Student: A tryptophan sits on a strand of this target, the hydroxyisourate hydrolase of Actinocorallia, and a 77-residue minibinder is modelled against it.

The target is: MSLTLRVVDSVRGRPAAELPVRLDRYDGNTWQAVDEGVTGGAGELAFAVAEAGLYRARAAIGQYFTTKFPEIQIIFEFTPGDRVELQVTPAGYSACLVTP

The starting design is: SAYSTLHYAIEVILEDRKGNRLTLRVDSTYRYNKKTGKFTARIKASFSPGLSERLIRAALESVREDYERAERILKAQ

Modelled complex:
């Protein structure tokens, strides 16, 4: 089972490759680190996650764009099989959770 | 300019079982003036009604983490 993330660079119309992402899970009180990685050439990243729960993906867009934002954080309820799609620009982002 | 600035954005994306999207967005701006030593934060939040307490607490914990991190980063310059 995995949590997959796909990131698109909406400025250039192509995958956002080499974007660092950290994944955390909320334990009811604090955020607990689960995993981290860097998107590949297709803008994809998969985390080995078996449990449903409340997760946070922190994408370091400041390392990808020249922007005022060092990172953006997407919080979502994960069910195994879901994936996250993220579109980024220097000024903004959009995200959706995709269920099978 | 004597200011150093950090911006953070948090977005919560949920879809309930009826297909309704529940959202929460927090935009934060943290500034430090190295001439006066003043650290300030401007935090704006908007959210759908019906968000659970658990979700709101999780988002607020992210804001707390961002605040502490921004203060450390900006004051260390």
């Amino acid at each position: 089972m995995s949590l997959t993330l796909r990131v698109v660079d909406s400025v250039r119309g192509r995958p956002a490759a080499e974007l660092p992402v950290r994944l955390d899970r909320y334990d009811g009180n604090t955020w607990q680190a689960v995993d981290e990685g860097v998107t590949g050439g297709a803008g994809e990243l998969a985390f080995a996650v078996a449990e449903a729960g409340l997760y946070r993906a922190r994408a370091a867009i400041g390392q990808y764009f020249t922007t005022k934002f060092p990172e953006i954080q997407i919080i979502f309820e994960f069910t195994p099989g879901d994936r996250v799609e993220l579109q980024v620009t220097p000024a903004g982002y959009s995200a959706c959770l995709v269920t099978p | 300019s004597a200011y150093s600035t950090l911006h953070y954005a948090i977005e919560v994306i949920l879809e309930d079982r009826k297909g309704n999207r529940l959202t929460l967005r927090v935009d934060s701006t943290y500034r430090y003036n190295k001439k006066t030593g003043k650290f300030t934060a401007r935090i704006k939040a908007s959210f759908s009604p019906g968000l659970s307490e658990r979700l709101i607490r999780a988002a607020l914990e992210s804001v707390r983490e961002d605040y502490e991190r921004a203060e450390r980063i900006l004051k260390a310059q």

How do they meet?

Tutor: Every structure and outcome here is a computed prediction, with no assay behind it. That tryptophan is target W31, and the binder's helix lies against it with A58, E61 and S62. Binder R54, E65 and R69 form salt bridges with target E77, R56 and E71, respectively. The binder's first strand also pairs with a target strand, through backbone hydrogen bonds to target Q73 and I75.

Student: The first trial edits the binder with S62N. What happens?

Tutor: It ranks about the same, so the starting design stays. Serine hydrogen-bonds to target W31, R56 and Q73. Asparagine keeps the bonds to R56 and Q73, while binder E65 comes against W31, perhaps offsetting the lost bond.

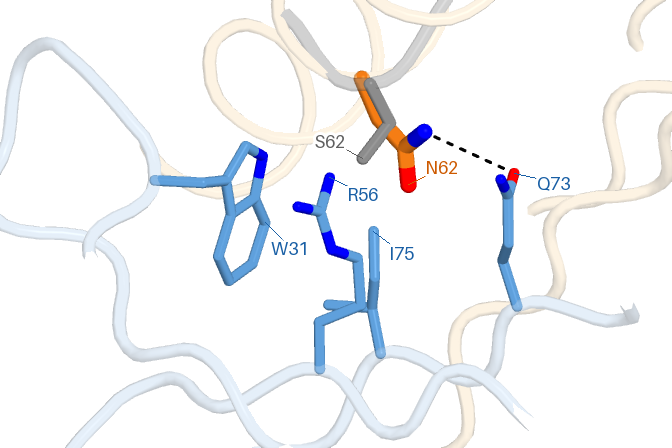
S62N is shown with the old side chain in gray, the new one in orange, and target W31, R56, Q73 and I75 in blue. Dashes in these pictures mark polar contacts in a single prediction; the text goes by what most predictions agree on, which may be fewer bonds.

Student: What about H7F with I13L?

Tutor: Computed binding goes up, making this the best design so far. F7 keeps histidine's contacts with target K68 and F69 and adds a backbone hydrogen bond to K68. L13, just past the strand, still meets target I74, A95 and C96 and now reaches L97, although binder L14 leaves target E77. Either edit could be responsible, and both carry forward.

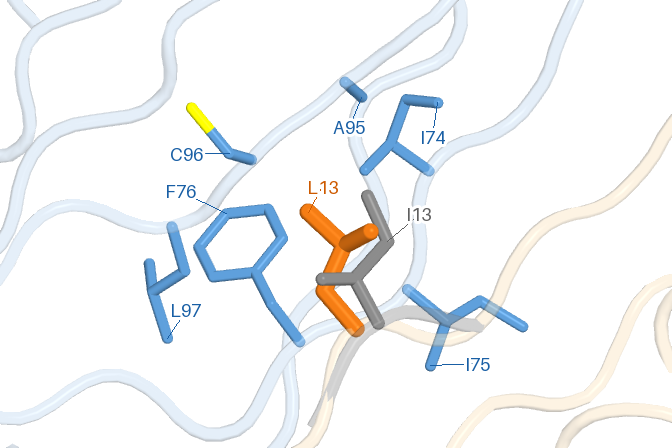
I13L is shown among target I74, I75, F76, A95, C96 and L97.

Student: How does D66P fare?

Tutor: It ranks far worse and is dropped. Aspartate, though near the like charge of target E71, hydrogen-bonds to target Q73, which proline only grazes. Proline also lacks a backbone NH, so it probably disturbs the helix.

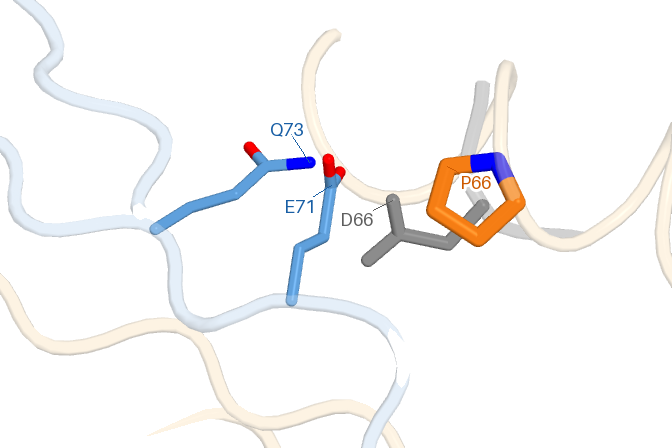
D66P appears beside target E71 and Q73.

Student: And D66Y at the same position?

Tutor: That scores below the best design so far. Tyrosine rests against target E71 but gives up the hydrogen bond to Q73, and binder Y8 shifts from target P70 and E71 to Q73. The large ring may crowd this corner.

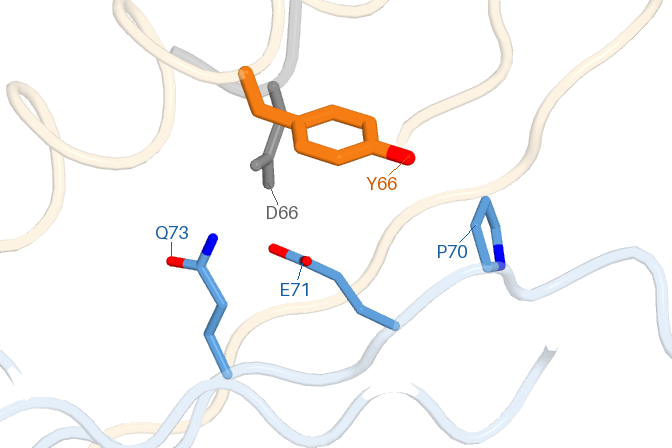
D66Y is drawn with target P70, E71 and Q73.

Student: What comes of L6V together with A58L?

Tutor: The calculation strongly disfavors the pair. Beforehand, L6 touches target P70, and A58 nestles against target Y26 and W31. Afterwards the binder cannot be placed reliably, so there are no new contacts to interpret, and this trial alone cannot separate the edits.

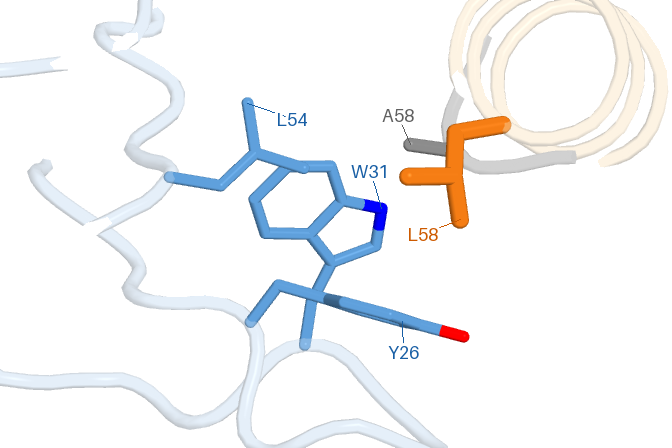
The A58L edit is shown with target Y26, W31 and L54.

Student: Suppose the edits are L6F and D66H.

Tutor: Computed binding goes down sharply. Histidine keeps a hydrogen bond to target Q73, but F6 loses leucine's contact with target P70 and finds no lasting replacement. Binder F7 also loses its backbone bond to target K68, and binder I10 leaves target I75. The strand seems to loosen, though neither edit can be singled out.

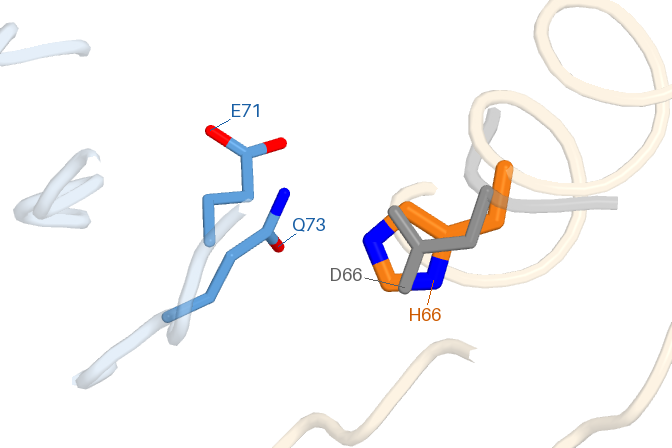
D66H is pictured next to target E71 and Q73.

Student: How about R57V with E65Y?

Tutor: They are expected to reduce affinity greatly. In this design, position 57 only brushes target Y26, whether arginine or valine. Tyrosine at 65 trades the salt bridge to target R56 for a glancing contact with R58, and binder E61 leaves target T30. The lost charge pair is a plausible cause, but it is not isolated.

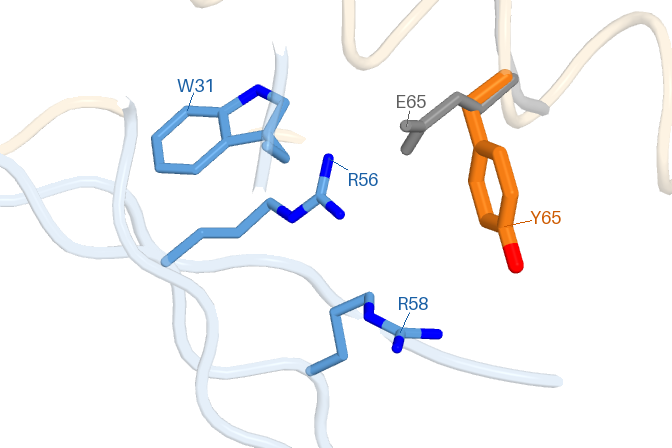
E65Y appears with target W31, R56 and R58.

Student: And E65A combined with D66P?

Tutor: This ranks far worse, and no dependable model of the complex emerges. The edits remove the side chains that bond to target R56 and Q73. Since D66P is very costly alone, the result says little about alanine at 65.

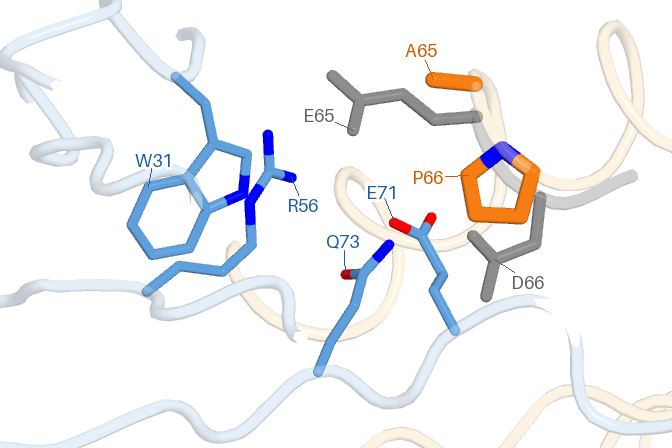
E65A and D66P are shown with target W31, R56, E71 and Q73.

Student: What does A58L do by itself?

Tutor: It scores far below the best design so far. Leucine still touches target Y26 but loses alanine's contact and backbone hydrogen bond with W31. Binder E61 and S62 lose W31 too, and E61 leaves target T30. The extra bulk probably pushes the helix away from the tryptophan.

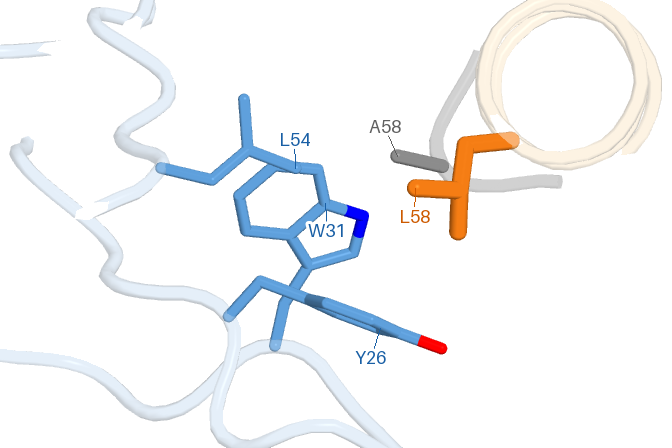
A58L is drawn beside target Y26, W31 and L54.

Student: The next trial has V12E and R57K. Where does it land?

Tutor: Computed binding is essentially unchanged, and neither edit is kept. Glutamate lies against target I75 as valine does, presumably using its nonpolar stem. Lysine skims target Y26 and G28, replacing an arginine that is itself hardly engaged.

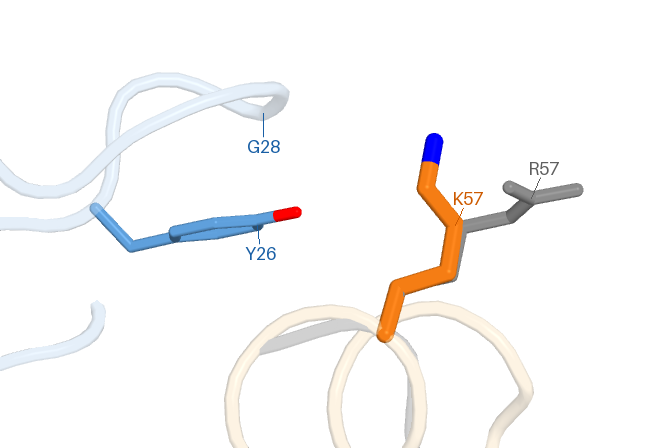
R57K is shown near target Y26 and G28.

Student: What happens with A58I?

Tutor: The calculation disfavors it. Isoleucine touches target Y26, W31 and L54, yet the backbone hydrogen bond to W31 disappears, and binder E61 and S62 lose the same contacts as with leucine. Both larger residues suggest that alanine's smallness lets its neighbors reach the target.

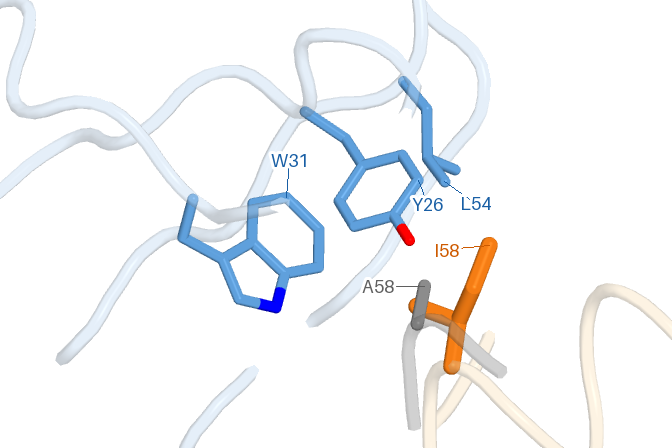
A58I appears among target Y26, W31 and L54.

Student: And D66N?

Tutor: It is expected to enhance affinity, and it joins H7F and I13L in the best design so far. Asparagine keeps aspartate's size and its hydrogen bond to target Q73 without putting a negative charge beside target E71. That relief probably explains the gain, which comes even though binder S62 loses its bond to Q73 and binder R69 loses its salt bridge to E71 and nears the like charge of target R56. Binder T5 also picks up target K68.

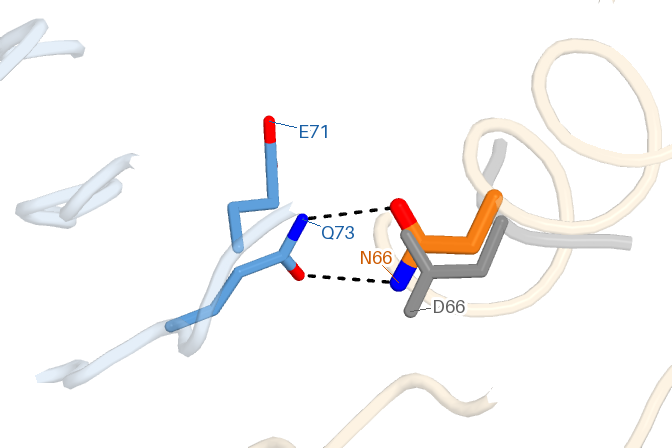
D66N is pictured with target E71 and Q73.

Student: How does Y8F compare with that design?

Tutor: It ranks worse, so tyrosine stays. Both rings lie against target P70 and E71. Binder T5 loses target K68, while binder R69 regains its salt bridge to E71. These contacts do not clearly explain the cost of removing the hydroxyl.

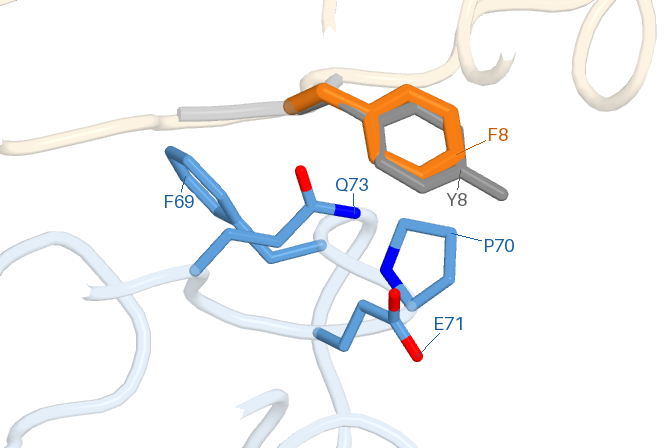
Y8F is shown with target F69, P70, E71 and Q73.

Student: What about I10V plus E15R?

Tutor: The pair scores above the best design so far, and both edits carry forward. Valine keeps the contact with target Q73 but no longer reaches I75, and loop position 15 has no persistent target contact before or after. Binder R57 gains a hydrogen bond to the backbone of target G28, but the contacts offer no direct explanation for either edit.

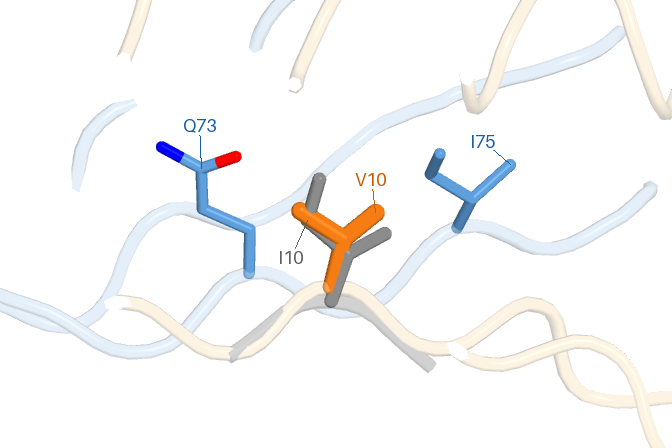
I10V is drawn beside target Q73 and I75.

Student: How do F7Q and R25F do?

Tutor: Computed binding goes down, and the pair is set aside. Glutamine preserves the contacts with target K68 and F69, including the backbone bond, and F25 sits against target Y93, which arginine only grazes. Binder R69 even recovers its salt bridge to target E71. The contacts leave this decline unexplained.

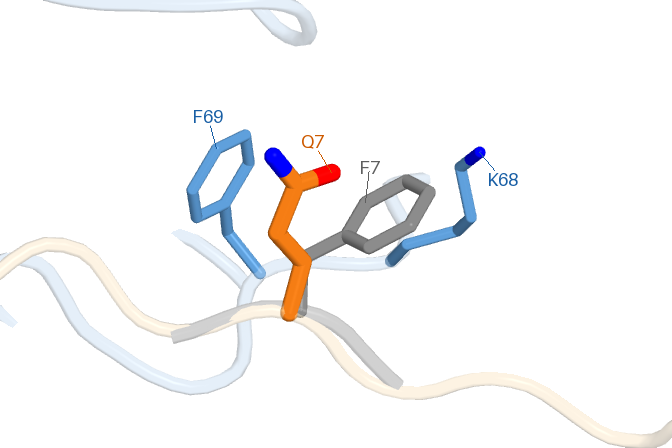
F7Q appears with target K68 and F69.

Student: And R54I with S62L?

Tutor: They are heavily disfavored by the calculation. I54 touches target Y26 in place of arginine's contact with L54 and salt bridge to E77. L62 presses against target R56, Q73 and I75 but cannot make serine's hydrogen bonds to W31 and R56. Binder L13 also loses target F76 and L97. The added nonpolar contact apparently fails to replace the polar bonds, though each edit's share is unknown.

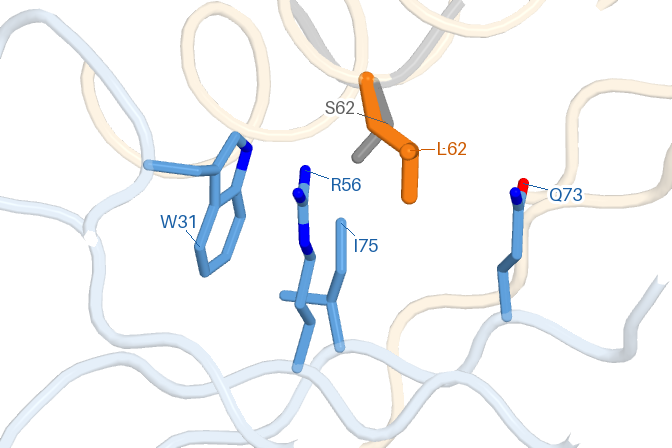
S62L is shown among target W31, R56, Q73 and I75.

Student: Which design is best overall?

Tutor: The one carrying H7F, I10V, I13L, E15R and D66N. It ranks far better than the start, and its interface is predicted with confidence.

Its sequence is: SAYSTLFYAVEVLLRDRKGNRLTLRVDSTYRYNKKTGKFTARIKASFSPGLSERLIRAALESVRENYERAERILKAQ

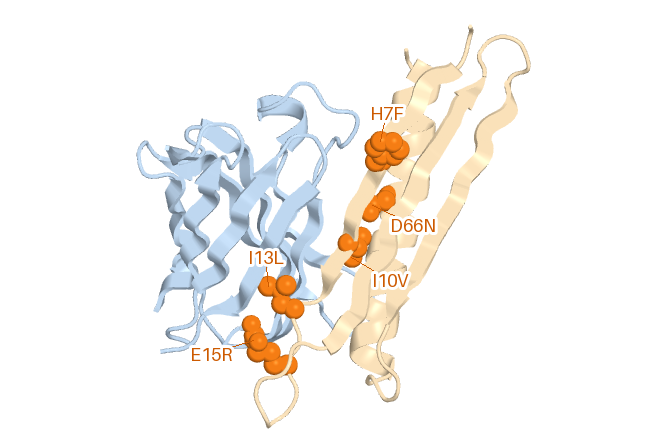
The whole final complex shows the target in pale blue and the binder in pale orange, with side chains that differ from the start as orange spheres.

Student: So what does this target want from a binder?

Tutor: The predictions favor backbone pairing from binder positions 7, 9, 11 and 13 to target K68, Q73 and I75. Along that stretch they prefer tyrosine to phenylalanine at 8 and, judged as a pair, phenylalanine at 7 with leucine at 13, the latter against the nonpolar patch around target I74 and L97. V10 and R15 are likewise favored only as a pair.

On the helix, they favor a small alanine at 58 against target W31, and a compact, neutral hydrogen-bonding residue, asparagine, at 66. Serine and asparagine serve about equally at 62. Binder R54 and E65 complement target E77 and R56, although their replacements are seen only alongside other edits. The calculations argue against bulk at 58, proline or tyrosine at 66, and combinations that trade the helix's salt bridges and hydrogen bonds for nonpolar contact.